Researcher: The target is a CARD domain-containing protein from Branchiostoma, and its site mixes aromatic side chains with both acids and bases. How does a nanobody cover the greasy parts while satisfying the charges around them?

The target sequence is: MAESAELDETVVWSRDCLRRHRVRILDNMNDVTVRQVLDRLAERMSDEERERILCDGQVGVTTNDRIRNLLDTLPTKGQRTIDAFKRALWDCDCRFLVTEIDQIERQRES

The starting nanobody is: QLQLVESGGGLVQPGGSLRLSCEASGFTYSDYDMGWYRQAPGKQRELVAHISSRGKIAYADSVKGRFTISRDNAKNTVYLQMNSLRPEDTAIYYCAKITIGDSGLIFVYWGKGTPVTVSS

Folding the sequences together gives this model.
Amino acid sequence: MAESAELDETVVWSRDCLRRHRVRILDNMNDVTVRQVLDRLAERMSDEERERILCDGQVGVTTNDRIRNLLDTLPTKGQRTIDAFKRALWDCDCRFLVTEIDQIERQRES
Amino acid sequence: QLQLVESGGGLVQPGGSLRLSCEASGFTYSDYDMGWYRQAPGKQRELVAHISSRGKIAYADSVKGRFTISRDNAKNTVYLQMNSLRPEDTAIYYCAKITIGDSGLIFVYWGKGTPVTVSS
């Protein structure tokens, strides 16, 4: 008997989804991850936006400050950039963060 | 037609080991992300181990240091070596083909699963 696979479609992340999970994202990203994510978003953010997020020329900027700057910028960029952010998290070792958010959001919408 | 066939589950005592196998047919698995999920009774299915198409590996915190995912490209087979098993590892284990689309939607294709029971 042939084995069948089950398709499990996940949720598209909205601006409100990012707001709901802000603390979860902050707790699960680090300085390396934020930079790798920004590298994958290079086509969707200007050099000025990247510099504003990273603030590398400023003293006392924390990793959490950089993540907050990113999360504040994403809603201004449109849905395709939010989609790219989710994909970047997946590709940058935040797969378990992505699946956790998807599971919560899927339950919320059912 | 696409198939994922898990094997190697069974009953084992705490502290024991099992090796799960997943043979894939109908696709070249090395082109895709592959993983192992598990579902305990009354719980949601959870990702426990992941290997990307480029060979990058990740584990859930609850299994790090005890479980090892690997693959054999020649046999189109993914493995999960489970050591130091605990009663909390009792679940049905599913091999999965994982695809992520441009919109960020994640599609997971599951096998039938292989049950693992850790009990004295």
């Amino acid at each position: 008997m042939a084995e069948s696979a089950e398709l499990d479609e996940t949720v598209v992340w909205s601006r409100d989804c990012l707001r709901r999970h802000r603390v979860r994202i902050l707790d699960n990203m680090n300085d390396v991850t934020v930079r790798q994510v920004l590298d994958r978003l290079a086509e969707r953010m200007s050099d000025e936006e990247r510099e504003r997020i990273l603030c590398d020329g400023q003293v006392g900027v924390t990793t959490n400050d950089r993540i907050r700057n990113l999360l504040d910028t994403l809603p201004t960029k449109g849905q395709r950039t939010i989609d790219a952010f989710k994909r970047a998290l997946w590709d940058c070792d935040c797969r378990f963060l992505v699946t956790e958010i998807d599971q919560i959001e899927r339950q919320r919408e059912s | 037609q696409l198939q994922l066939v898990e094997s190697g589950g069974g009953l084992v005592q705490p502290g024991g080991s099992l090796r799960l196998s997943c043979e894939a047919s109908g696709f070249t698995y090395s082109d895709y992300d592959m993983g192992w999920y598990r579902q305990a009774p009354g719980k949601q299915r959870e990702l426990v181990a992941h290997i990307s198409s480029r060979g990058k590996i990740a584990y859930a915190d609850s299994v790090k240091g005890r479980f090892t995912i690997s693959r054999d490209n020649a046999k189109n087979t993914v493995y999960l070596q489970m050591n130091s098993l605990r009663p909390e590892d009792t679940a049905i284990y599913y091999c999965a083909k994982i695809t992520i689309g441009d919109s960020g939607l994640i599609f997971v294709y599951w096998g039938k699963g292989t049950p693992v029971t850790v009990s004295s």

Modeller: Structures and outcomes here are all computed, and none is measured. Numbering is sequential along each chain, without an antibody scheme. Each step compares a mutation with the parent, the best design so far.

Researcher: Is I106Q, in CDR3, harmful or helpful?

Modeller: Harmful, by prediction. The binder's Ile106 rests against target Lys86 and Trp90, with a backbone hydrogen bond to target Thr10. Glutamine yields no reliable pose, perhaps because a polar amide suits that greasy surface poorly.

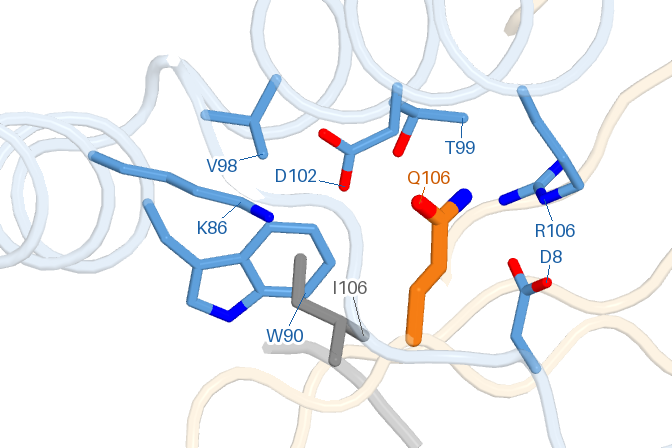
I106Q near target Lys86 and Trp90, with the old side chain gray, the new one orange and target residues blue. The close-ups each come from a single predicted structure, whose polar contacts are dashed; some don't hold up in repeat predictions, and the text doesn't count them.

Researcher: Does H50Y, in CDR2, weaken or strengthen the association?

Modeller: It is predicted to do neither. Tyrosine keeps histidine's packing and hydrogen bond with target Arg95 and also reaches target Trp90 and Phe96. Losses elsewhere, including binder Gln44's hydrogen bond to target Gln107, may offset that. Histidine stays.

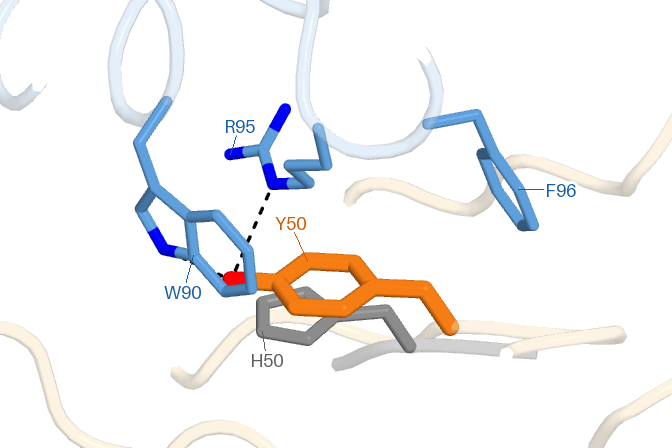
H50Y beside target Trp90, Arg95 and Phe96.

Researcher: Might you tell me whether H50E makes a weaker or a stronger binder?

Modeller: A weaker one, as modelled. Glutamate looks a natural partner for target Arg95, which histidine contacts, but no dependable pose emerges. A nearby opposite charge seems insufficient, and this position may need a ring.

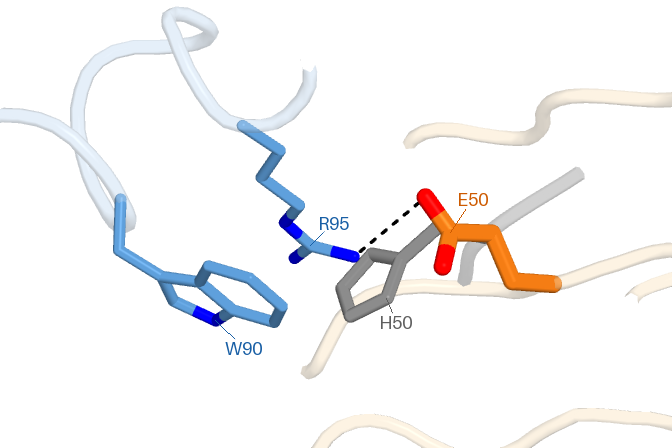
H50E beside target Trp90 and Arg95.

Researcher: What's the binding verdict on G101S, in CDR3?

Modeller: Indifferent: no real predicted change, so the parent keeps glycine. Both residues hydrogen-bond to target Arg87 through the backbone, which needs no particular side chain.

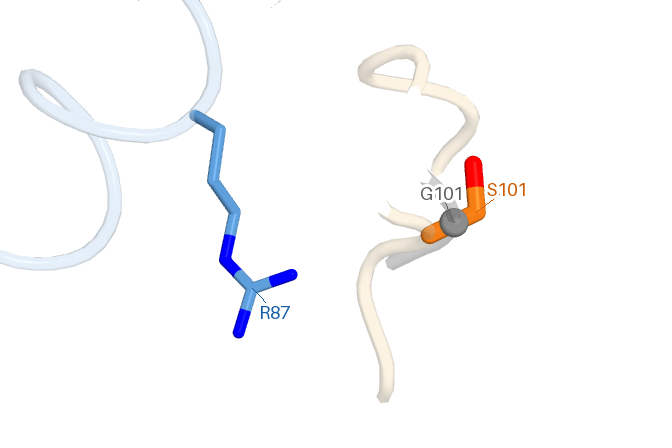
G101S next to target Arg87.

Researcher: Tighter or looser after K56N, in CDR2?

Modeller: Neither, really, in the predictions. Lysine's salt bridge to target Asp93 becomes a hydrogen bond and packing with the same residue. A neutral polar partner appears adequate, though lysine stays.

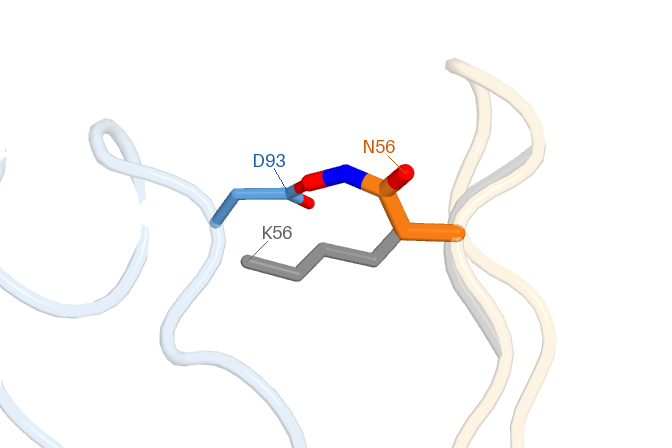
K56N near target Asp93, with the old binder laid onto the new pose.

Researcher: Does S53D, also in CDR2, leave affinity intact?

Modeller: Predicted affinity actually increases greatly, and this becomes the parent. Serine has no steady target contact, whereas aspartate forms a salt bridge with target Arg95, the likely source of the gain. The framework shifts too: binder Tyr37 meets target Gln103, while binder Ala60 leaves target Phe96.

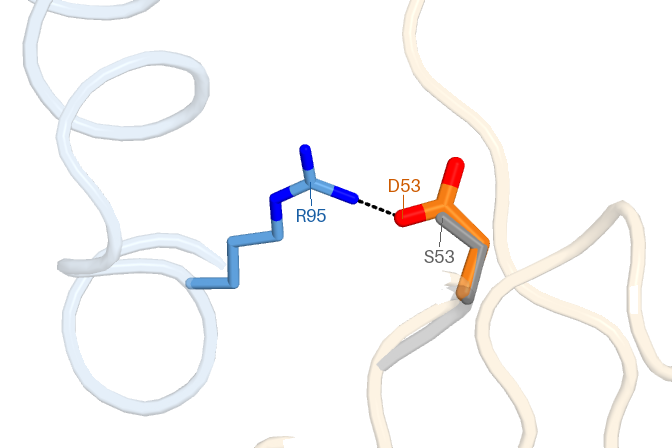
S53D near target Arg95, with the old binder laid onto the new pose.

Researcher: On that parent, does I106W help or harm?

Modeller: It harms predicted binding severely. Isoleucine now sits among target Lys86, Trp90, Val98 and Asp102. Tryptophan gives no trustworthy pose, suggesting that its double ring is too bulky for the space.

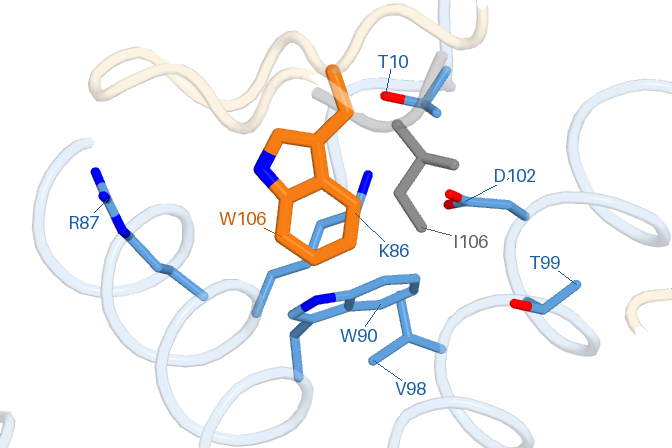
I106W among target Lys86, Trp90, Val98 and Asp102.

Researcher: Does V108D, in CDR3, strengthen or weaken the association?

Modeller: It weakens it greatly, as computed. The binder's Val108 makes a backbone-to-backbone hydrogen bond with target Asp8. With aspartate the model finds no convincing arrangement, and repulsion between the neighbouring acids could contribute.

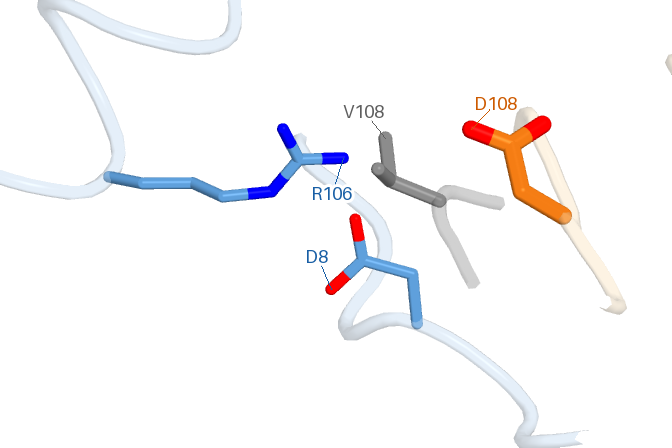
V108D near target Asp8 and Arg106.

Researcher: I was wondering whether I106L makes a weaker or a stronger binder.

Modeller: Stronger, by prediction, and it is carried forward. Leucine keeps isoleucine's contacts with target Trp90, Val98 and Asp102 and exchanges target Lys86 for Thr99. Binder Trp110 also gains a hydrogen bond to target Asp8. Given glutamine and tryptophan, the space seems to favor a medium aliphatic side chain, with leucine's branching fitting better.

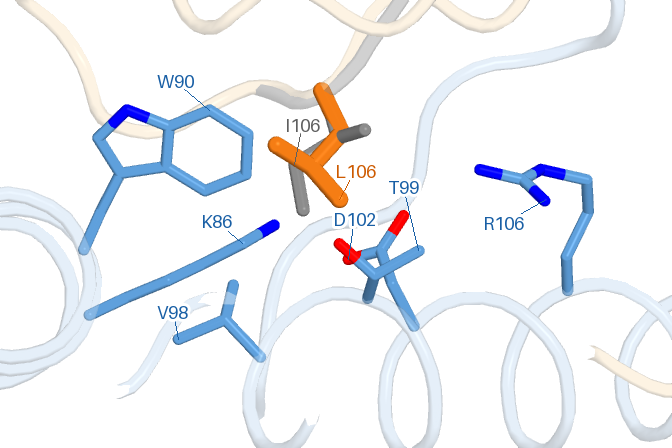
I106L among target Trp90, Val98, Thr99 and Asp102.

Researcher: What's the verdict on D33Y, in CDR1?

Modeller: Unfavorable: weaker predicted binding. Aspartate lies against target Trp90 and forms a salt bridge with target Arg95. Tyrosine touches both, plus target Phe96 and Thr99, but gives up the charge pair, which seems worth more than the added packing.

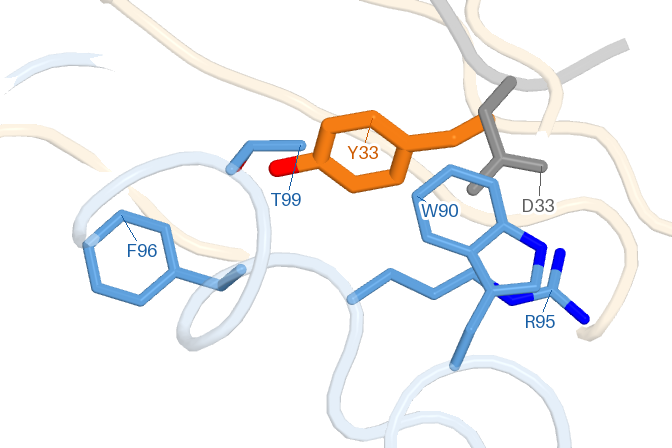
D33Y beside target Trp90, Arg95, Phe96 and Thr99.

Researcher: Tighter or looser with G101S, now on the S53D+I106L parent?

Modeller: Tighter, as modelled, and serine joins the parent. The backbone hydrogen bond to target Arg87 persists. Elsewhere, binder His50 gains contact with target Trp90, while binder Leu105 loses target Thr10. These shifts don't clearly explain why a previously neutral mutation now helps.

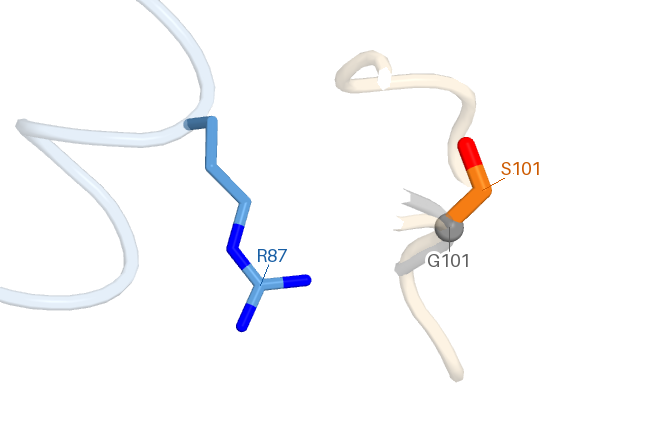
G101S and target Arg87.

Researcher: Does V108Y leave affinity intact?

Modeller: No, predicted affinity drops sharply. Tyrosine retains the backbone bond to target Asp8 and adds packing against target Arg106, while binder His50 loses target Trp90. Its bulk may nudge the binder out of place. Together with V108D, this suggests a preference for something small and nonpolar.

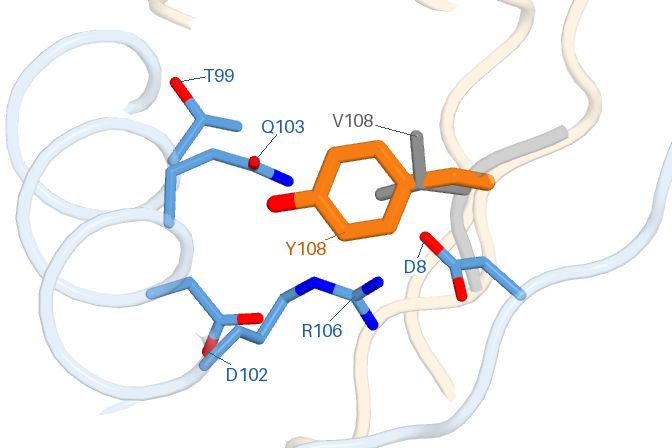
V108Y near target Asp8 and Arg106.

Researcher: Is I100L, in CDR3, harmful or helpful?

Modeller: Harmful, the predictions say. Like isoleucine, leucine lies against target Arg87 and Trp90, and it even adds a backbone hydrogen bond to that arginine. The contacts don't account for the loss.

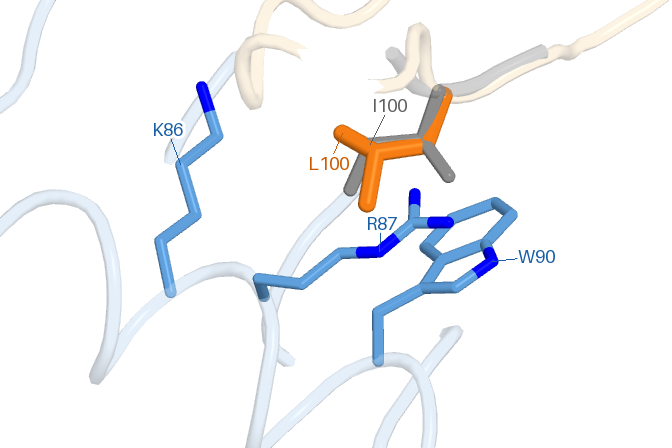
I100L beside target Lys86, Arg87 and Trp90.

Researcher: Does Y59F, in CDR2, weaken or strengthen the association?

Modeller: Neither, as computed, so tyrosine stays. Either ring only grazes target Phe96, and the hydroxyl appears to matter little at this edge of the interface.

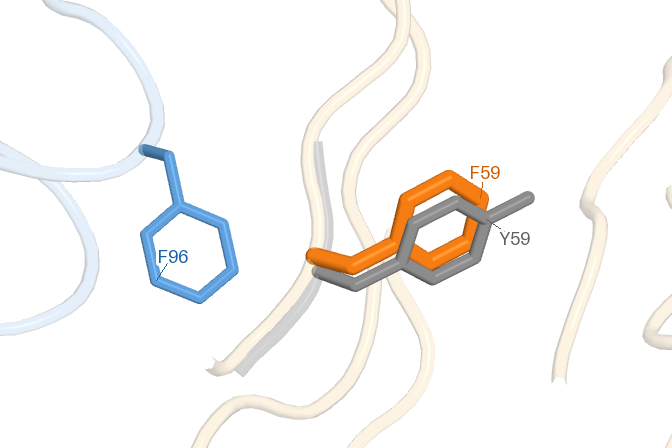
Y59F near target Phe96.

Researcher: Could you tell me whether I100W makes the binder weaker or stronger?

Modeller: Far weaker, by prediction. Tryptophan keeps the contacts with target Arg87 and Trp90 and extends to target Lys86, but binder Asp33 loses both its packing against target Trp90 and its salt bridge to target Arg95. The large ring may disturb the neighbouring loop's fit.

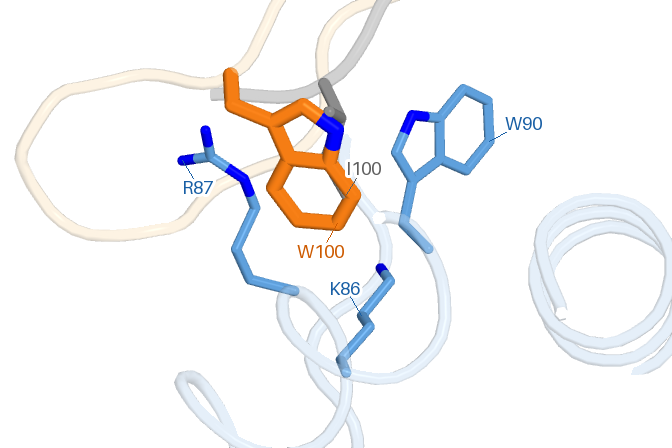
I100W beside target Lys86, Arg87 and Trp90.

Researcher: And the verdict on A58L, in CDR2?

Modeller: Unfavorable: much weaker modelled binding. Both side chains touch target Phe96, but with leucine, binder Leu2 and Leu4 lose their hold on target Ala5, and binder Tyr37 leaves target Gln103. Extra bulk here plausibly tilts the whole nanobody.

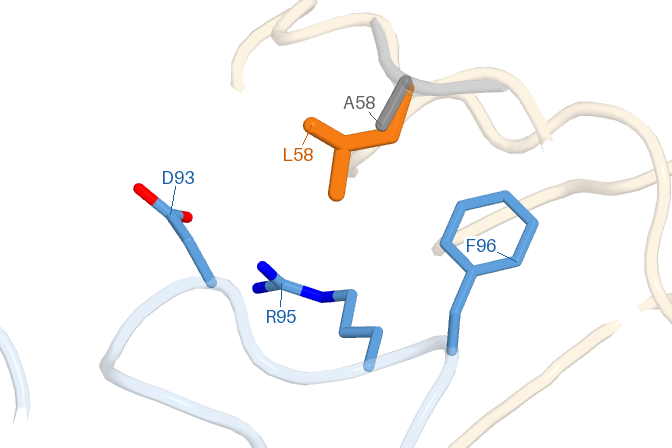
A58L near target Asp93, Arg95 and Phe96, with the old binder laid onto the new pose.

Researcher: Tighter or looser after I100F?

Modeller: Much looser, as predicted. Phenylalanine still meets target Arg87 and Trp90, yet binder Asp33 again loses its salt bridge to target Arg95, and new hydrogen bonds elsewhere apparently fail to compensate. With leucine also worse, isoleucine's particular shape seems to matter as well as its size.

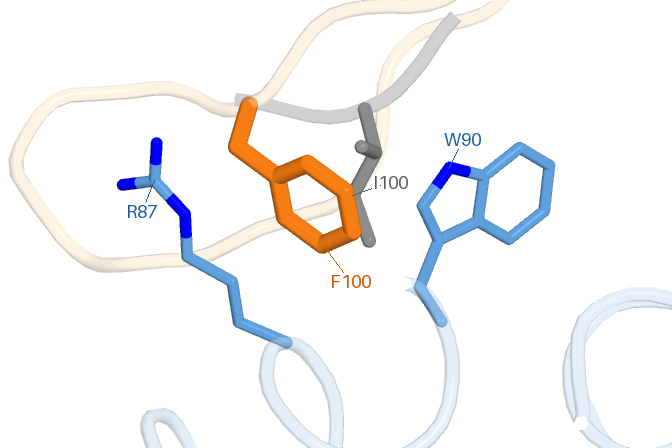
I100F beside target Arg87 and Trp90.

Researcher: Does D102E, in the binder's CDR3, leave affinity intact?

Modeller: Yes, predicted affinity is about the same, and aspartate stays. Its salt bridge with target Arg87 dwindles to a glancing contact with glutamate, so that bridge probably contributes little.

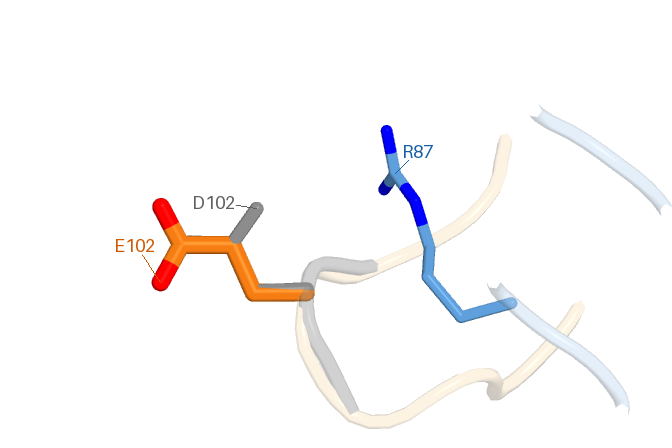
Binder mutation D102E near target Arg87.

Researcher: Which design ranks highest overall?

Modeller: S53D+G101S+I106L, which is predicted to bind far better than the start and has a confidently modelled interface.

Its sequence is: QLQLVESGGGLVQPGGSLRLSCEASGFTYSDYDMGWYRQAPGKQRELVAHISDRGKIAYADSVKGRFTISRDNAKNTVYLQMNSLRPEDTAIYYCAKITISDSGLLFVYWGKGTPVTVSS

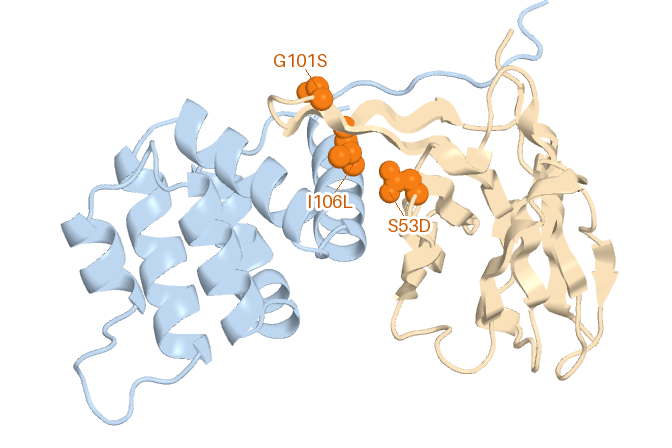
The whole final complex, with the target pale blue, the binder pale orange and the side chains of S53D+G101S+I106L as orange spheres.

Researcher: So what does this target want from a binder?

Modeller: The predictions favor aspartates at binder positions 33 and 53, both paired with target Arg95. Around target Trp90 they favor aliphatic side chains of specific shape, isoleucine at binder position 100 and leucine at 106. Serine at 101 helps once S53D and I106L are present. Small nonpolar residues suit the flanks, with binder Ala58 against target Phe96 and binder Val108 bonded through its backbone to target Asp8. Binder positions 56, 59 and 102 tolerate the substitutions tried, and 50 accepts tyrosine.

The predictions argue against aromatic rings at binder positions 33, 100, 106 and 108, extra bulk at 58, acids at 50 and 108, and glutamine at 106. They favor a close fit that preserves the salt bridges to target Arg95 over a larger side chain that simply touches more of the target.